# Designing a nanobody against SycN

The target is SycN, a type III secretion chaperone from Rhodospirillales; the sequence may cover just one domain.

Target sequence: MSWFAELVGEFGRSAGIDSLRPGDDGAVQFAFANGDVLFFEEGRDELLVYLLREIPAHEPEIKLRALALCSPERPWPWPVQAGLRGADRLLFLLRLPRREASLSSLEKALDTLLRLHQATRAR

Starting nanobody: EVQLVESGGGLVQPGGSLRLSCAASGGTSLLSRMGWFRQAPGKEREFVAAILMYLGNTAYADSVKGRFTISADNSKNTAYLQMNSLKPEDTAVYYCAKSGLTSPADWGQGTLVTVSS

The site spans helical residues (Phe11, Ser14, Ala15 and a stretch from Leu103 to Gln118) and a strand-and-loop segment from Ala31 to Asp36. Numbering is sequential along each chain, not by an antibody scheme.

All structures and binding changes here are computed predictions, not observations. Each design alters the baseline, the best binder so far. Swapped residues and CDR loops always belong to the binder.

## 1. Leu55 to Val, Leu101 to Phe

Leu55 (CDR2) packs against target Phe32 and Leu114. Leu101 (CDR3) touches target Ala15 and Glu107. Is this pair a predicted improvement?

Result: No, it is a step backward. Val55 keeps its contacts, while Phe101 reaches target Phe11 but loses a backbone hydrogen bond to Ser14. Either swap could be responsible.

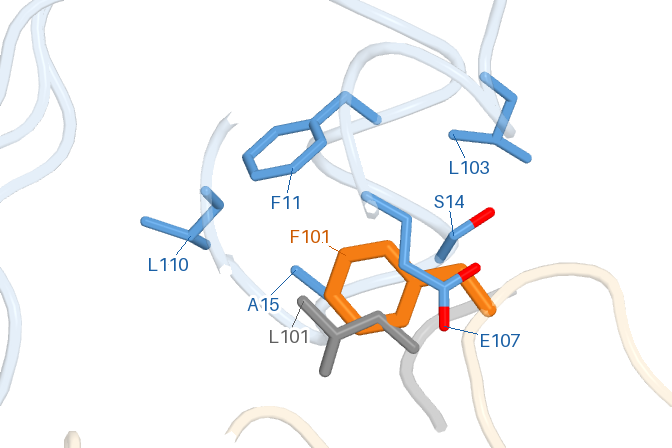
Leu101 to Phe near target Phe11, Ser14, Ala15 and Glu107, with the old side chain gray, the new one orange and target residues blue. Dashes in these pictures mark polar contacts in a single prediction; a bond that most other predictions lack is treated as absent in the text.

## 2. Leu101 to Met

Leu101 also hydrogen-bonds through its backbone to target Ser14 and Glu107. What would you expect from methionine?

Result: Expect weaker binding. No reliable pose emerges; a flexible, unbranched chain may fill this spot less snugly.

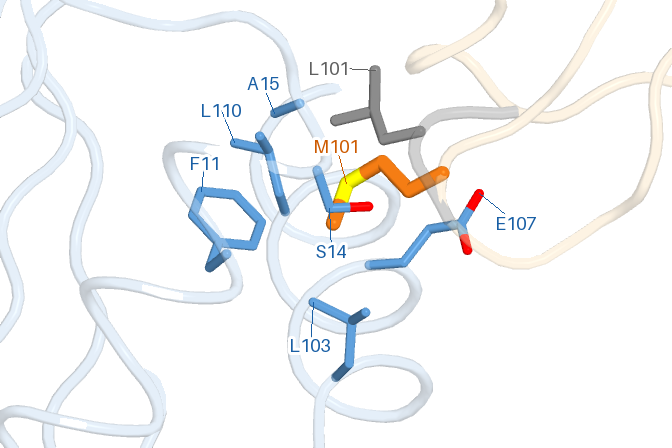
Leu101 to Met near target Phe11, Ala15 and Glu107.

## 3. Leu31 to Asp

Leu31 (CDR1) lies against target Glu107, Leu110, Asp111 and Leu114. If only gains in predicted binding count, does aspartate qualify?

Result: It doesn't; predicted binding falls sharply. The pose is uncertain, but aspartate probably sacrifices hydrophobic packing and is repelled by the two acidic neighbors.

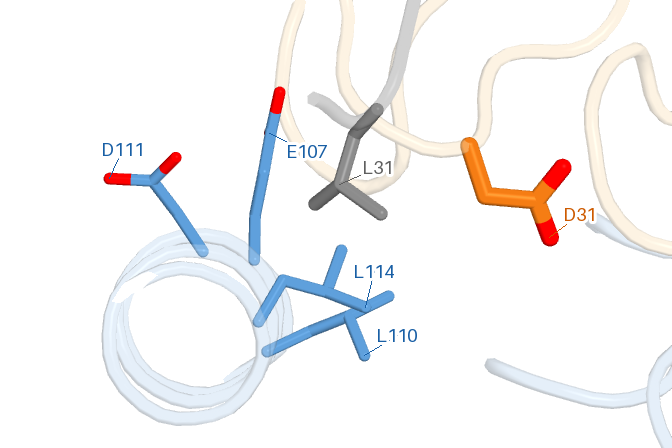
Leu31 to Asp near target Glu107, Leu110, Asp111 and Leu114.

## 4. Leu101 to Pro

Leu101 engages target Glu107 with both side chain and backbone. Does proline improve on the baseline?

Result: No, it is predicted to be far worse, with no dependable pose. Proline lacks a backbone NH, so it likely forfeits hydrogen bonding and may distort the loop.

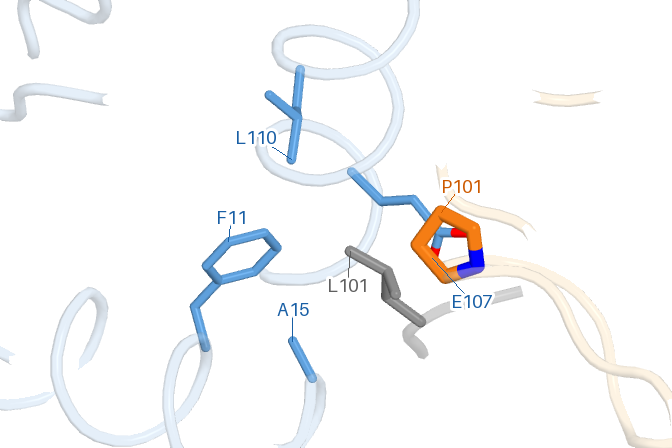
Leu101 to Pro, laid onto the earlier design's pose, near target Ala15 and Glu107.

## 5. Leu30 to Phe, Thr102 to Lys

Leu30 (CDR1) rests on target Leu114 and Arg115. Thr102 (CDR3) touches target Leu103 and hydrogen-bonds to Glu107. What would you expect from two larger residues?

Result: Expect much weaker binding. The model cannot place this binder confidently. Crowding or the loss of threonine's hydroxyl could be the cause.

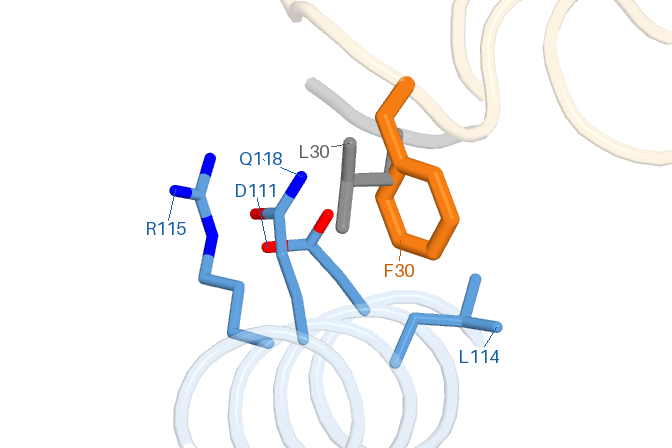
Leu30 to Phe, laid onto the earlier design's pose, near target Leu114 and Arg115.

## 6. Thr28 to Glu

Thr28 (CDR1) only grazes target Arg115. Does glutamate earn a place by raising predicted binding?

Result: It doesn't; predicted binding is about flat, and Thr28 stays. Glutamate also just brushes Arg115, apparently too peripheral for a salt bridge.

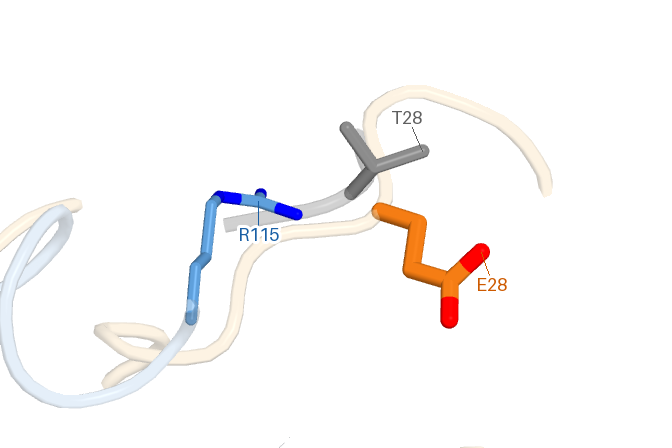
Thr28 to Glu beside target Arg115.

## 7. Leu52 to Ile, Leu55 to Ala

Leu52 (CDR2) has no steady target contact, while Leu55 covers target Phe32 and Leu114. Is this design an improvement?

Result: No, it is a large predicted setback, without a trustworthy pose. Alanine plausibly leaves that hydrophobic patch uncovered, though Ile52 may contribute.

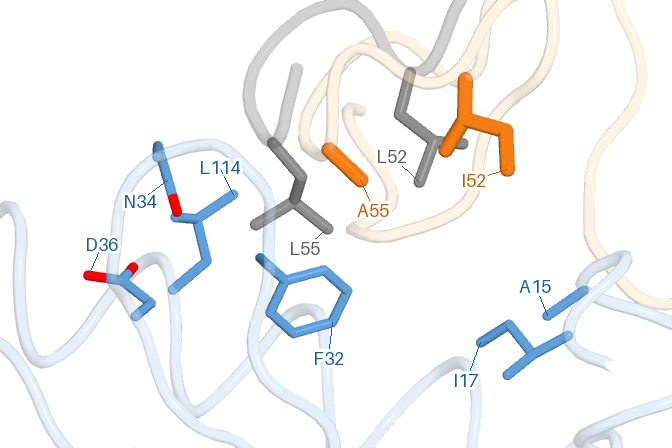
Leu55 to Ala and Leu52 to Ile near target Ala15, Phe32 and Leu114.

## 8. Leu30 to Ser, Ser32 to Tyr

Leu30 touches target Leu114 and Arg115; Ser32 (CDR1) has no lasting contact. What would you expect from this pair?

Result: Expect stronger binding; this becomes the baseline. The backbones of Ser30 and Leu31 now hydrogen-bond to target Asp111. Binder Leu52 gains packing on target Phe32, and binder Tyr54 a backbone bond to Asn34. Tyr32 makes no steady contact. The loops may be settling closer, but neither swap can be credited alone.

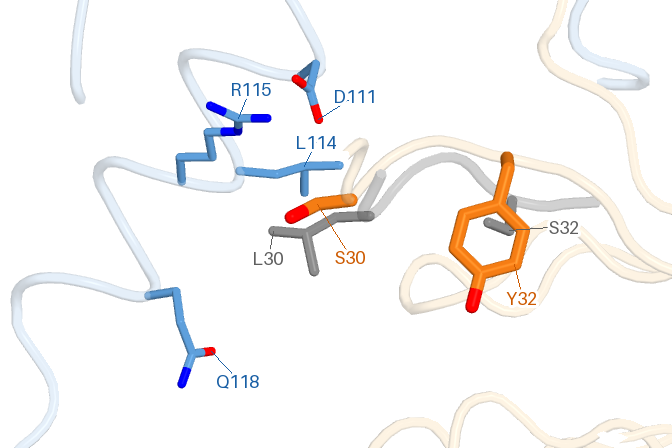
Leu30 to Ser and Ser32 to Tyr, with target Asp111, Leu114 and Arg115.

## 9. Tyr54 to Asn, Leu101 to Ile

Tyr54 (CDR2) bonds to target Asn34 through its backbone. Leu101 now touches target Phe11, Ala15 and Glu107. Does this pair qualify as a gain?

Result: It qualifies; predicted binding rises, and both swaps carry forward. Asn54 keeps the backbone bond, and Ile101 trades target Phe11 for Ser14. These small shifts do not explain the gain or show which swap matters.

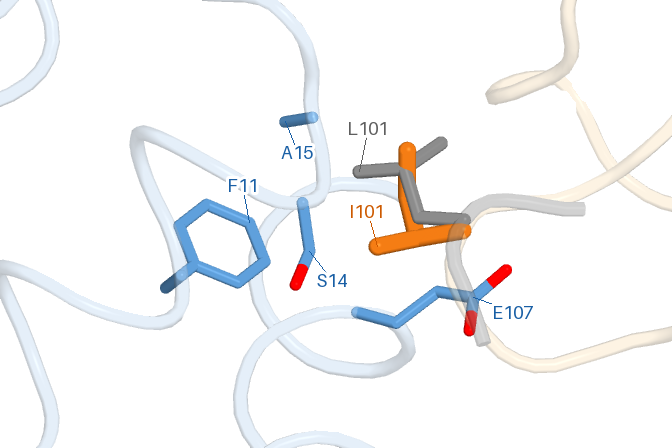
Leu101 to Ile near target Phe11, Ser14, Ala15 and Glu107.

## 10. Leu55 to Ile

Leu55 now packs on target Phe32, Asp36 and Leu114, and pairs backbone to backbone with Ala33 and Asn34. Is its isomer an improvement?

Result: No, predicted binding is far weaker. Ile55 loses Asp36 and the Ala33 bond, and binder Ser30 and Leu52 lose packing too. Branching next to the backbone probably disturbs the loop's fit.

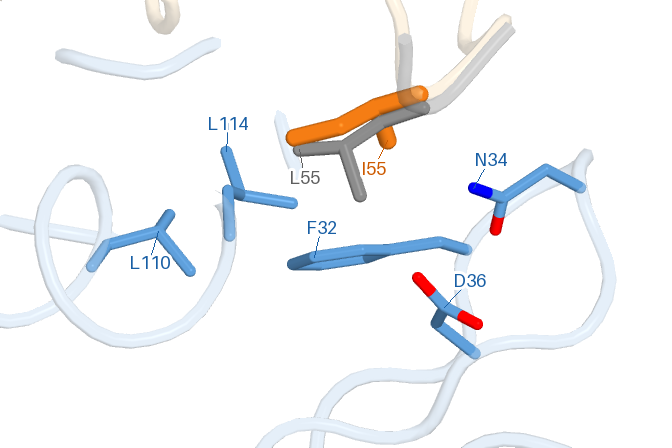
Leu55 to Ile near target Phe32, Asn34, Asp36 and Leu114.

## 11. Ser29 to Arg

Ser29 (CDR1) hydrogen-bonds to target Asp111. What would you expect from arginine?

Result: Expect stronger binding; Arg29 joins the baseline. It gives up that bond for a salt bridge with target Glu107, and binder Ser30 gains a hydrogen bond to Gln118. A long, positive side chain likely suits this acidic part of the helix.

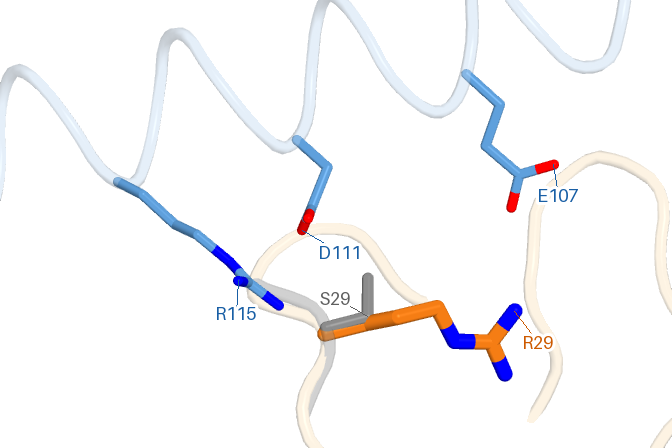
Ser29 to Arg near target Glu107, Asp111 and Arg115.

## 12. Ile101 to Tyr

Ile101 sits against target Ser14, Ala15 and Glu107. Does tyrosine make the cut for better predicted binding?

Result: It doesn't; predicted binding drops steeply. Tyr101 touches Phe11 instead of Ser14 and keeps its backbone bond to Glu107. The contacts explain little, but the ring may be too bulky, consistent with design 1.

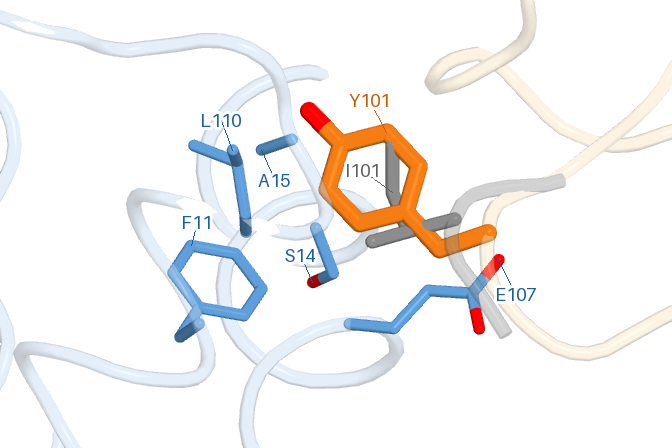
Ile101 to Tyr near target Phe11, Ser14, Ala15 and Glu107.

## 13. Leu55 to Thr, Thr102 to Ser

Leu55 spans target Phe32, Asp36 and Leu114; Thr102 packs on target Leu103 and Glu107. Do smaller residues improve on the baseline?

Result: No, they are predicted to be much worse. Thr55 packs only on Phe32 and loses the Ala33 bond. Ser102 keeps its hydrogen bonds to Glu107 but no longer packs against it. Thinner packing at either position is a likely cause.

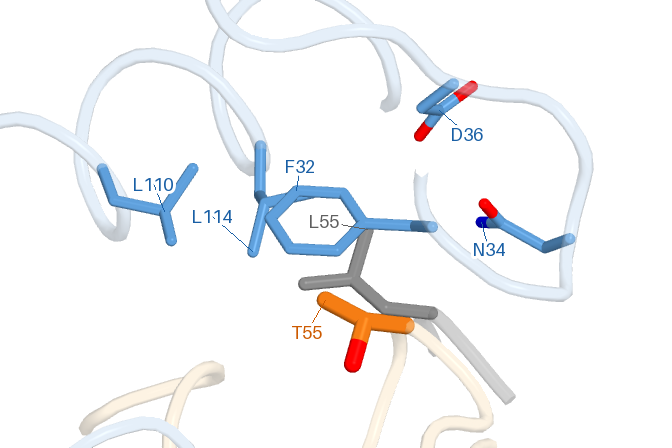
Leu55 to Thr near target Phe32, Asn34, Asp36 and Leu114.

## 14. Leu52 to Lys, Leu55 to Val

Both leucines rest on target Phe32. What would you expect from swapping them together?

Result: Expect far weaker binding. No convincing pose is found. A charge beside the aromatic ring, a shorter residue at 55, or both may disrupt the patch.

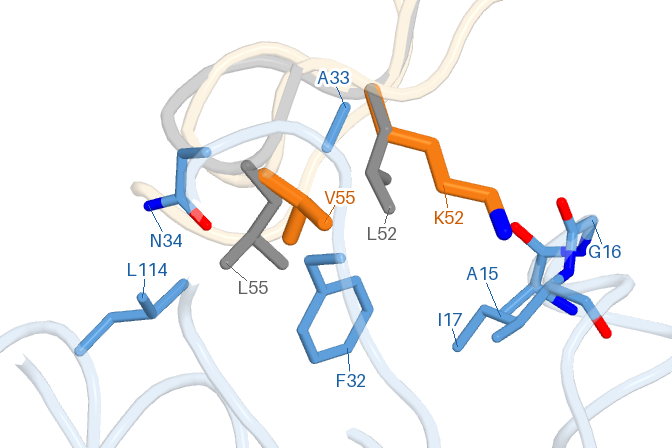
Leu55 to Val and Leu52 to Lys, laid onto the earlier design's pose, near target Ala15, Phe32 and Leu114.

## 15. Leu52 to Lys

Here Leu55 stays, and only Leu52, on target Phe32, changes. Does lysine alone qualify as a gain?

Result: It doesn't; predicted binding plunges, again with an uncertain pose. Lysine is enough to cause a large loss, probably by putting charge into a hydrophobic contact.

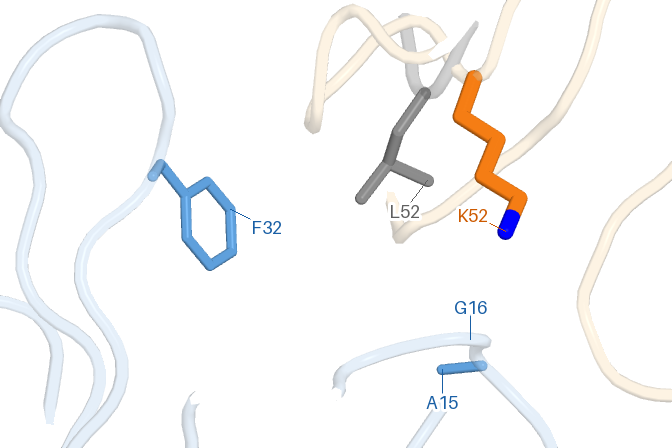
Leu52 to Lys near target Ala15, Gly16 and Phe32.

## 16. Leu52 to Phe, Gly56 to Asn

Leu52 touches target Phe32, while Gly56 (CDR2) skims target Ala33. Is this pair an improvement?

Result: No, it is a predicted step back. Phe52 moves from Phe32 to Ala15, Asn56 only brushes Ala33 and Asn34, and binder Leu55 loses target Asp36. Either the larger ring or the loss of glycine's flexibility may shift the loop.

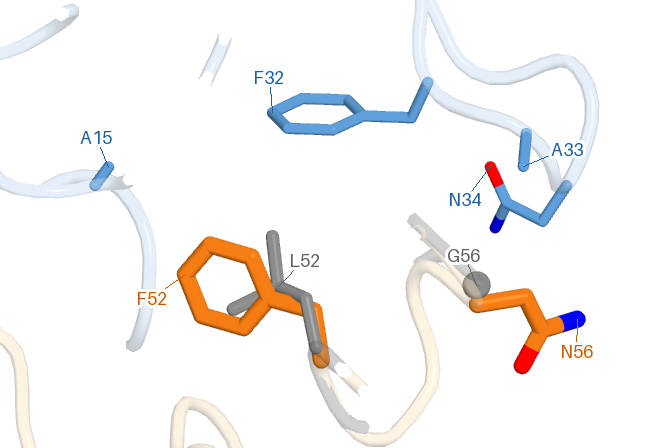
Leu52 to Phe and Gly56 to Asn near target Ala15, Phe32, Ala33 and Asn34.

## What this target wants

Design 11 is the best overall, carrying Ser29 to Arg, Leu30 to Ser, Ser32 to Tyr, Tyr54 to Asn and Leu101 to Ile. It is predicted to bind far better than the starting nanobody, with moderate confidence in the modelled interface.

Final sequence: EVQLVESGGGLVQPGGSLRLSCAASGGTRSLYRMGWFRQAPGKEREFVAAILMNLGNTAYADSVKGRFTISADNSKNTAYLQMNSLKPEDTAVYYCAKSGITSPADWGQGTLVTVSS

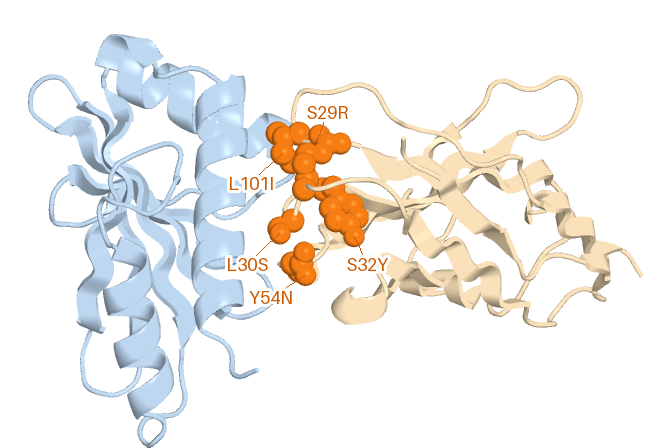
The final complex, with the target pale blue, the binder pale orange and side chains that differ from the start as orange spheres.

In CDR1, the predictions favor arginine at 29 to pair with target Glu107, and leucine at 31 against target Leu110 and Leu114. Serine at 30 fits beside target Asp111 and Gln118, though it was only tried together with Tyr32.

In CDR2, they favor leucines at 52 and 55 over target Phe32, with the backbone at 55 bonded to Ala33 and Asn34. In CDR3, they favor a branched aliphatic residue at 101, isoleucine or leucine, and retaining Thr102, with both positions hydrogen-bonded to target Glu107.

They argue against aspartate at 31, lysine at 52, and methionine, proline or aromatic rings at 101. At 55, every design that replaces leucine fares worse, even with isoleucine alone, so shape appears to matter as much as hydrophobicity.